Scientist: The target is the alkyl hydroperoxide reductase/thiol specific antioxidant/Mal allergen protein from Fimbriimonas ginsengisoli.

Target sequence: MTIDGRQIFIRDLRNQGAPFFLYFINDRDNLSSRASTEINRMVRGYGKSKAKWYAISNAPADRARSYVVEFKPPYQVLMDDHLSTIQAFGIQNAPAVVMIDREGKVAKIWKGFSGPMLKDLNRTVARVNGKRVRWYDFSRAPSVTTFGEPFIQSRPGAG

Starting minibinder: SPSAIEGETEEERKERRANLNLALDREQFAFQDAYVAKHGDDEDDPEMQAAKREFFRLFAEIEAQ

Here is the predicted structure of the unmutated complex.
Amino acid sequence: MTIDGRQIFIRDLRNQGAPFFLYFINDRDNLSSRASTEINRMVRGYGKSKAKWYAISNAPADRARSYVVEFKPPYQVLMDDHLSTIQAFGIQNAPAVVMIDREGKVAKIWKGFSGPMLKDLNRTVARVNGKRVRWYDFSRAPSVTTFGEPFIQSRPGAG
Amino acid sequence: SPSAIEGETEEERKERRANLNLALDREQFAFQDAYVAKHGDDEDDPEMQAAKREFFRLFAEIEAQ
């Protein structure tokens, strides 16, 4: 994964004994855009928190910057345009969220997007941060798990 | 979605919506904190779930204006 042209590894993301979250996005996927609206609101709502968030994007740098301008996410966006990290976690379709525990192990995975997925994610985020479960309206999300576009490697010269 | 304001640019519209969403989030958390202070924080309480649903219904009406 890269940020501003620098190589970043998962081990570099550890948050000093606290869990952290990886949010897998596809910037060309409408379902991922809808999920980002809800997830970004949730992450902002817990404010300063012990658990850090990072997005993992299949996009090249110019499209990743466009995502940052459009959504103003409360997290860093890491580029995985060669799909190595996405594939290592067994993620085939956007969106997905992975929680990494204090020992650096995968603690939980939420694949796809739904109201029930957001409710469960919200309870987990609140618990990990030692915060009250914040009230969110997830009724605009699909009632059953829905998957977005598959992750596809960005082609050279594709806009 | 809120009606466009005459003479408003697309960028001005996006900023107005972003500011509205921030304001609605602040009001939502203030309502929740006041409710919990008065009635407790029992997520299985059906009266709490009903209050939560009614609050979201009202906010959806405000957002649609």

Colleague: All structures and outcomes here are computed, and none has been confirmed by experiment.

Scientist: The first step is Glu43Tyr, at a binder loop position with no steady target contact. What happens?

Colleague: It is predicted to bind more weakly, with no reliable pose. The contacts don't explain why.

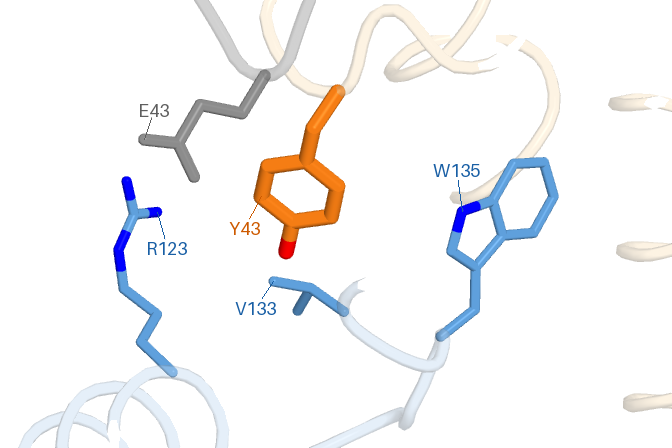
Glu43Tyr near target Arg123, Val133 and Trp135, with the old side chain gray, the new one orange and the target blue. Dashes in these pictures mark polar contacts in a single prediction; the discussion ignores those that don't recur across predictions.

Scientist: What about Gln28Asp+Phe29Pro in helix 1? Gln28 hydrogen-bonds to the backbone of target Trp135, while Phe29 rests against target Gly45, Arg134 and Tyr136.

Colleague: Predicted affinity decreases sharply, and the placement becomes uncertain. Proline probably disrupts the helix, though the shorter aspartate could also miss the hydrogen bond.

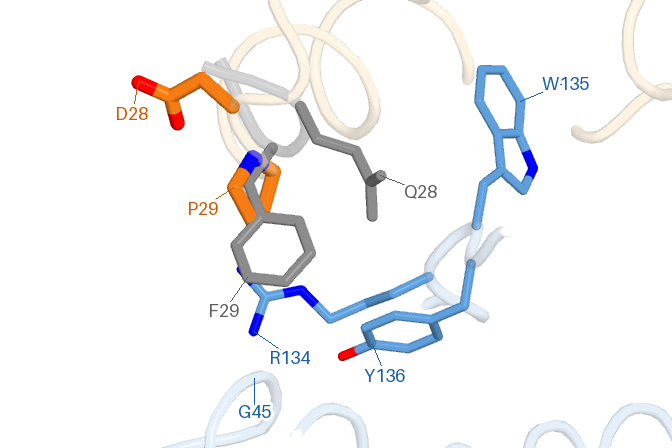
Gln28Asp+Phe29Pro with target Gly45, Arg134, Trp135 and Tyr136.

Scientist: In helix 2, Lys52 lies against target Trp135. How does Lys52Tyr fare?

Colleague: Predicted affinity is about unchanged, so the parent, our best design so far, stays. Tyrosine keeps that contact and binder Arg53 joins it, but binder Gln28 and Phe31 lose theirs with the tryptophan. The changes may cancel.

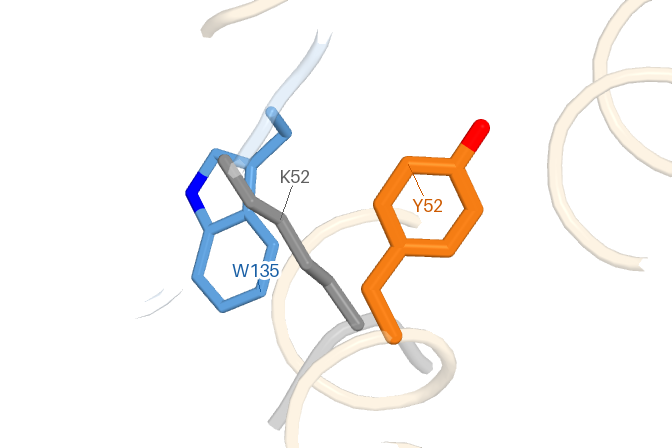
Lys52Tyr beside target Trp135, with the old binder overlaid on the new pose.

Scientist: Next is Asp25Glu+Lys52Gln. Asp25, in helix 1, forms a salt bridge with target Arg41, and Lys52 meets target Trp135.

Colleague: The pair is computed to be unfavorable, without a dependable pose. Glutamate keeps the charge but may be too long, or glutamine may cover the ring poorly.

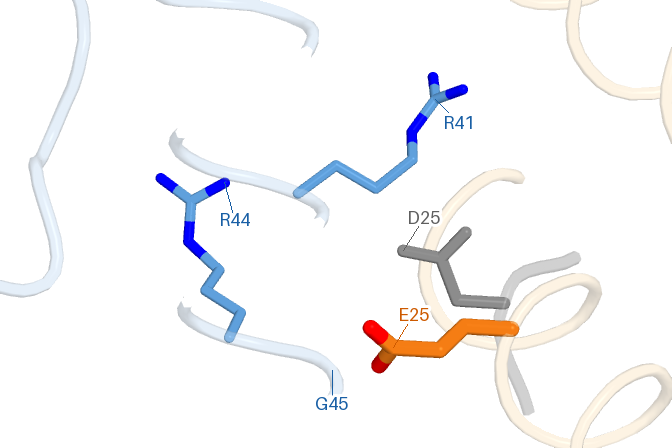
Asp25Glu near target Arg41, Arg44 and Gly45, overlaid on the parent's pose.

Scientist: And Asp25Arg+Gln28Arg, replacing the partners of target Arg41 and the target Trp135 backbone?

Colleague: That design is far less likely to bind, by the model, and has no clear placement. Two added positive charges are plausibly repelled by this arginine-rich surface.

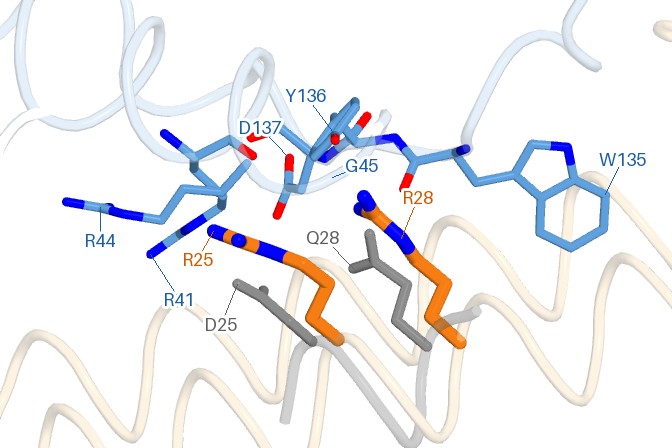
Asp25Arg+Gln28Arg near target Arg41, Arg44 and Trp135, overlaid on the parent's pose.

Scientist: Take Asp25Arg+Glu63Arg. Asp25 pairs with target Arg41, while Glu63 in helix 2 only grazes target Arg140.

Colleague: Predicted affinity decreases, and no convincing pose emerges. Both swaps turn an acid into a base near a target arginine, so either could cause repulsion.

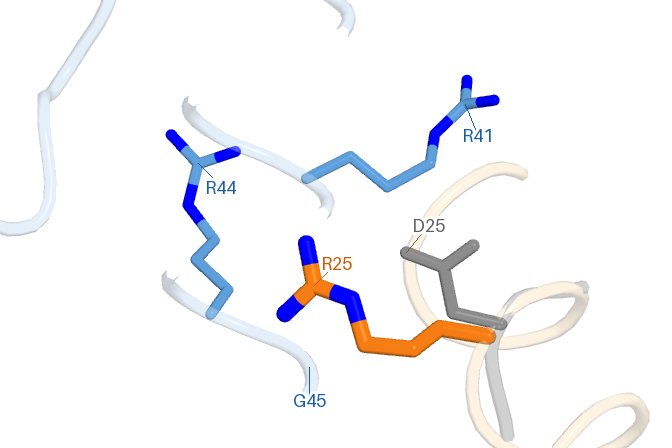
Asp25Arg near target Arg41, Arg44 and Gly45, overlaid on the parent's pose.

Scientist: What does Glu63Lys do alone, at that faint contact with target Arg140?

Colleague: It is predicted to bind more weakly, with its position unresolved. Even a marginal contact may be sensitive to charge, since electrostatics act at a distance.

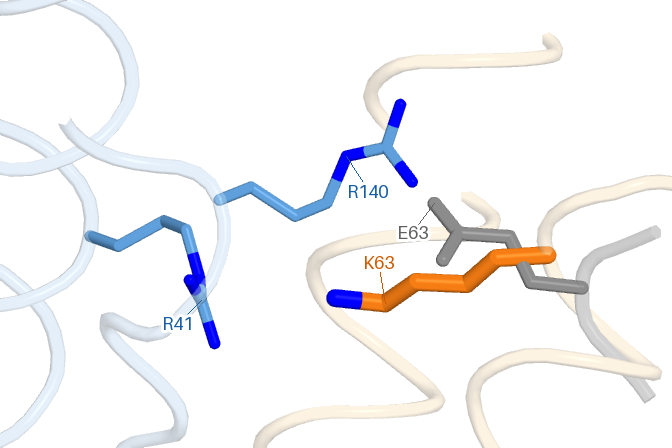
Glu63Lys with target Arg41 and Arg140.

Scientist: Then comes Phe29Met+Lys52Arg. Phe29 covers target Gly45, Arg134 and Tyr136, and Lys52 touches target Trp135.

Colleague: This combination is computed to be unfavorable and yields no trustworthy pose. Flexible methionine might fit less snugly, but its effect can't be separated from the arginine's.

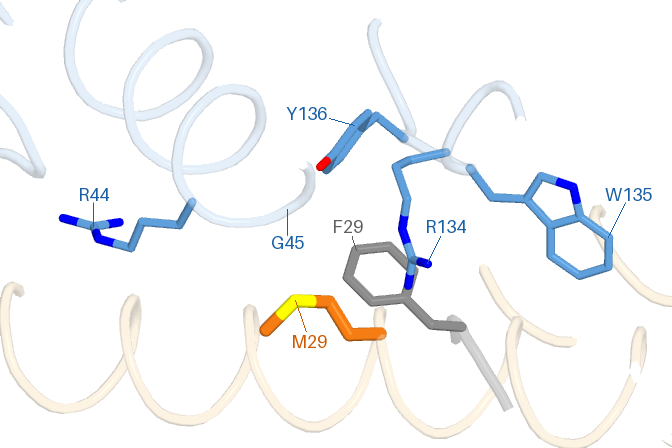
Phe29Met with target Gly45, Arg134 and Tyr136.

Scientist: How about Asp44Asn, in the binder's loop, where the aspartate has no stable target contact?

Colleague: Predicted affinity increases, and this becomes the parent. Asparagine makes no steady contact either, but binder Arg17 gains a salt bridge with target Glu70, and binder Gln28 meets target Tyr136. The effect is presumably indirect.

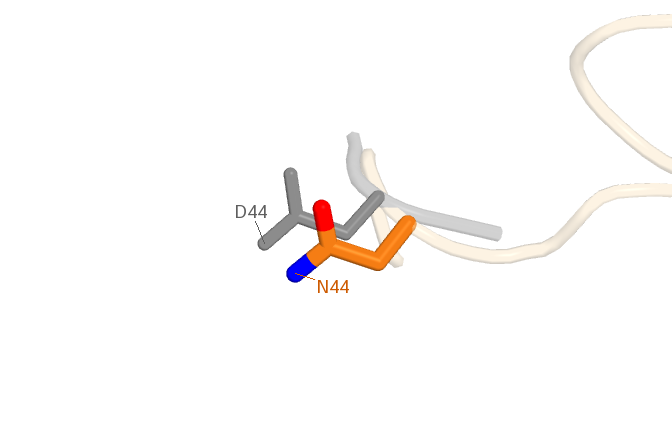
Asp44Asn, with the old binder overlaid on the new pose and no target residue close enough to draw.

Scientist: On that parent, what of Asn21Gln+Lys52Met? Asn21 in helix 1 brushes target Thr37 and Arg41, and Lys52 leans on target Trp135.

Colleague: It is about equally likely to bind, by the model, so the parent stays. The pose shifts, with Gln21 making no lasting contact and Met52 still on the tryptophan. Binder Asp33 gains a salt bridge with target Arg132, perhaps offsetting those lost with target Glu70 and Lys72.

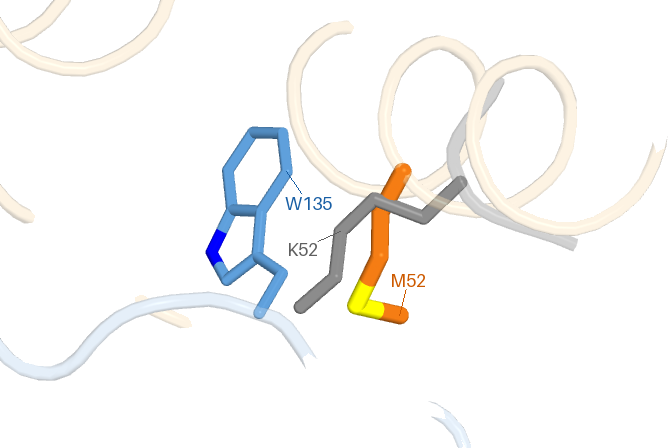
Lys52Met beside target Trp135.

Scientist: And Lys52Phe, at the same contact with target Trp135?

Colleague: The swap is computed to be neutral and isn't kept. Phenylalanine holds the contact, although binder Phe31 loses its own. Apparently this position needs no positive charge, and a ring brings no net benefit.

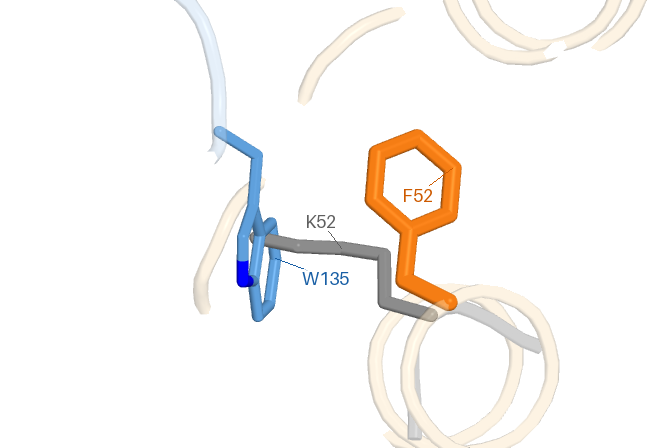
Lys52Phe beside target Trp135.

Scientist: Phe29 now touches target Arg41, Arg44, Gly45, Arg134 and Tyr136. What does Phe29Trp give?

Colleague: Predicted affinity decreases. Tryptophan loses target Arg41, Tyr136 and a backbone hydrogen bond to Arg134, while salt bridges to target Glu70 also disappear. The larger ring may push the helix out of place.

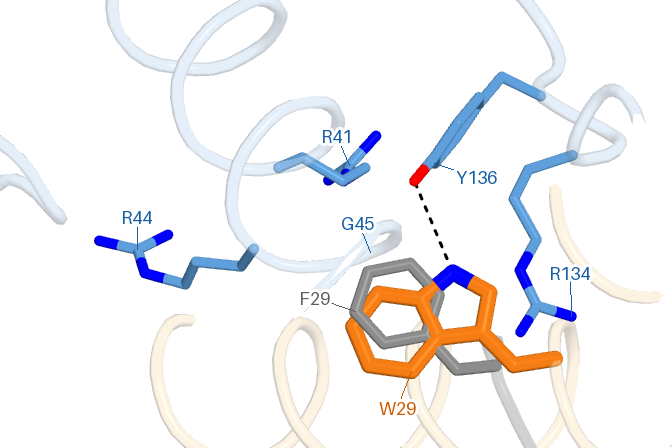
Phe29Trp with target Arg41, Arg44, Gly45, Arg134 and Tyr136.

Scientist: Consider Val36Glu+Glu63Thr. Val36 in helix 1 sits against target Trp135, and Glu63 now forms salt bridges with target Arg41 and Arg140.

Colleague: It is predicted to bind far more weakly, with no settled pose. A charge replaces a hydrophobic contact, and threonine can't form salt bridges. Either could be responsible.

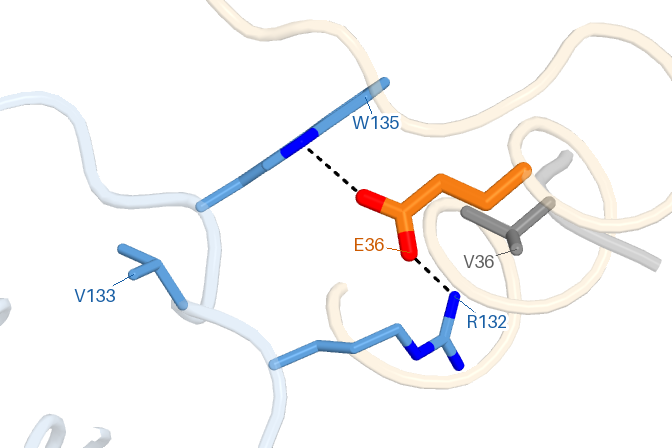
Val36Glu with target Arg132, Val133 and Trp135.

Scientist: What about Asn21Glu, where the asparagine only skims target Thr37 and Arg41?

Colleague: The design is less likely to bind, by the model. Glutamate hardly reaches target Arg41, and despite new salt bridges elsewhere, the binder loses contacts with target Arg44, Glu70 and Lys72. An added acid seems to need a well-placed partner.

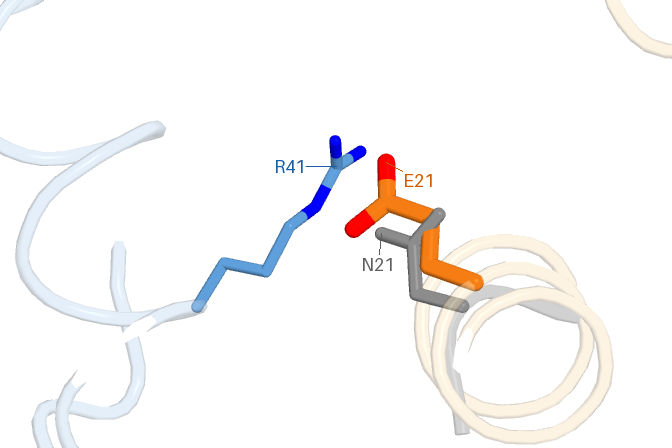
Asn21Glu near target Arg41, with the old binder overlaid on the new pose.

Scientist: Next, Gln32Glu in helix 1. The glutamine hydrogen-bonds to target Arg134 and the backbone of target Val133 and Trp135.

Colleague: It is predicted to bind more tightly and becomes the parent. Glutamate keeps the bond to the target Trp135 backbone and adds salt bridges with target Arg132 and Arg134. Nearly the same shape now carries a complementary charge, which likely outweighs the contacts lost at binder Gln28 and Phe29.

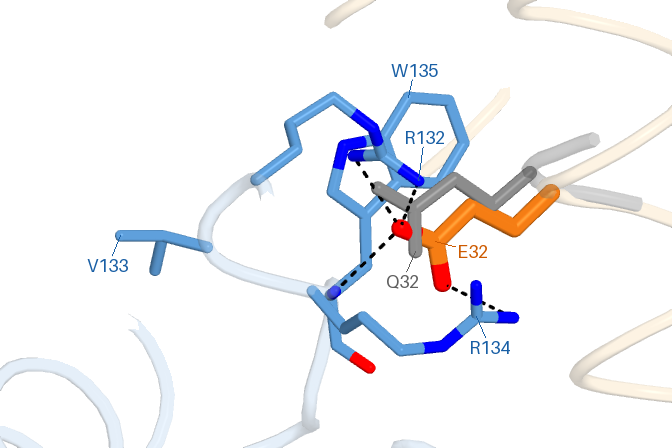
Gln32Glu with target Arg132, Val133, Arg134 and Trp135.

Scientist: And Asp25Thr+Phe29Val? Here Asp25 bridges target Arg41 and Arg44, while Phe29 contacts both arginines and target Gly45.

Colleague: The pair is computed to be favorable and is carried forward. Thr25 rests on target Arg44, Val29 on target Gly45 and Arg134, and binder Ala18 reaches target Phe71. Smaller side chains may seat the helix better despite the lost salt bridges, though neither swap can be credited alone.

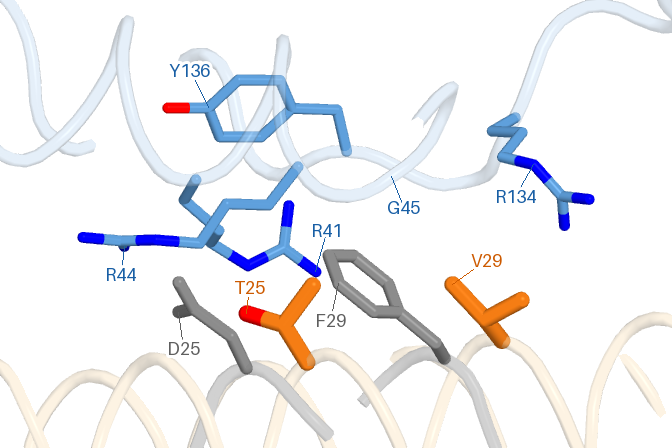
Asp25Thr+Phe29Val with target Arg41, Arg44, Gly45, Arg134 and Tyr136.

Scientist: Phe56 in helix 2 lies across target Trp135, Tyr136 and Asp137. What follows from Phe56Glu?

Colleague: Predicted affinity decreases steeply, leaving no credible pose. The swap probably strips away aromatic packing while putting a negative charge near target Asp137.

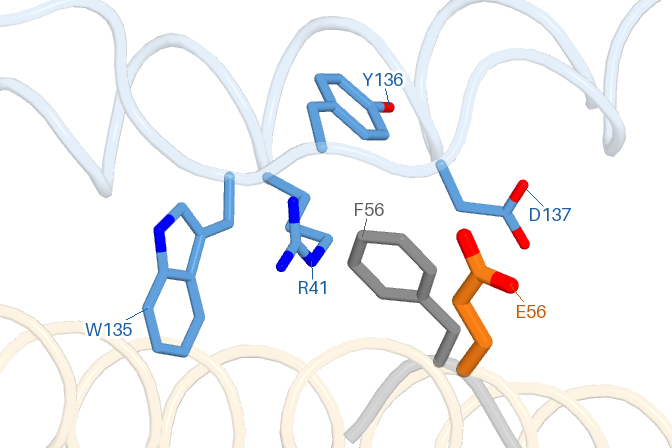
Phe56Glu near target Trp135, Tyr136 and Asp137, overlaid on the parent's pose.

Scientist: What about Leu22Lys+Phe59His? Leu22 in helix 1 presses against target Arg44, and Phe59 in helix 2 against target Arg41.

Colleague: It is much less likely to bind, by the model, and its placement is unclear. Both swaps reduce hydrophobic cover for the arginines, and lysine may also repel them. Their shares are unknown.

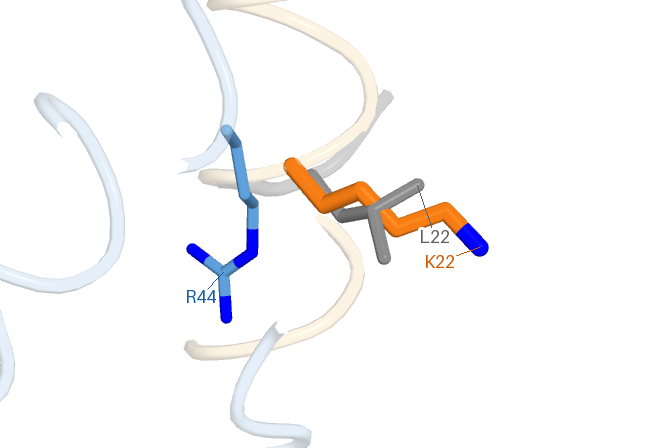
Leu22Lys near target Arg44, overlaid on the parent's pose.

Scientist: Which design is best overall?

Colleague: The one carrying Asp25Thr+Phe29Val+Gln32Glu+Asp44Asn. It has a confidently modelled interface and is predicted to bind far more tightly than the start.

Final sequence: SPSAIEGETEEERKERRANLNLALTREQVAFEDAYVAKHGDDENDPEMQAAKREFFRLFAEIEAQ

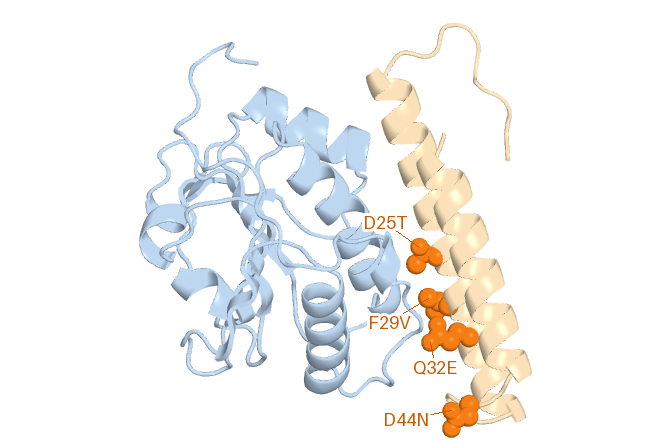
The whole final complex, with the target pale blue, the binder pale orange and side chains that differ from the start as orange spheres.

Scientist: So what does this target want from a binder?

Colleague: The predictions favor acids facing target Arg132 and Arg134, supplied by binder Glu32 and Asp33, with Asp41 also reaching the former. Target Trp135 is surrounded by binder Phe31, Met48, Lys52 and Phe56, while binder Gln28 and Glu32 hydrogen-bond to its backbone. Binder position 56 appears to need its hydrophobic ring, whereas 52 also accepts tyrosine, phenylalanine or methionine.

Along the target helix bearing Arg41, Arg44 and Gly45, they favor compact residues together at binder positions 25 and 29, with hydrophobic Leu22 and Phe59 retained. In the binder's loop, asparagine is preferred to aspartate at 44.

They disfavor positive charge at binder position 63 and probably 25, tryptophan and probably proline at 29, and tyrosine at 43. Even on this basic surface, placement matters for acids: glutamate raises predicted affinity at binder position 32 but lowers it at 21 and 56.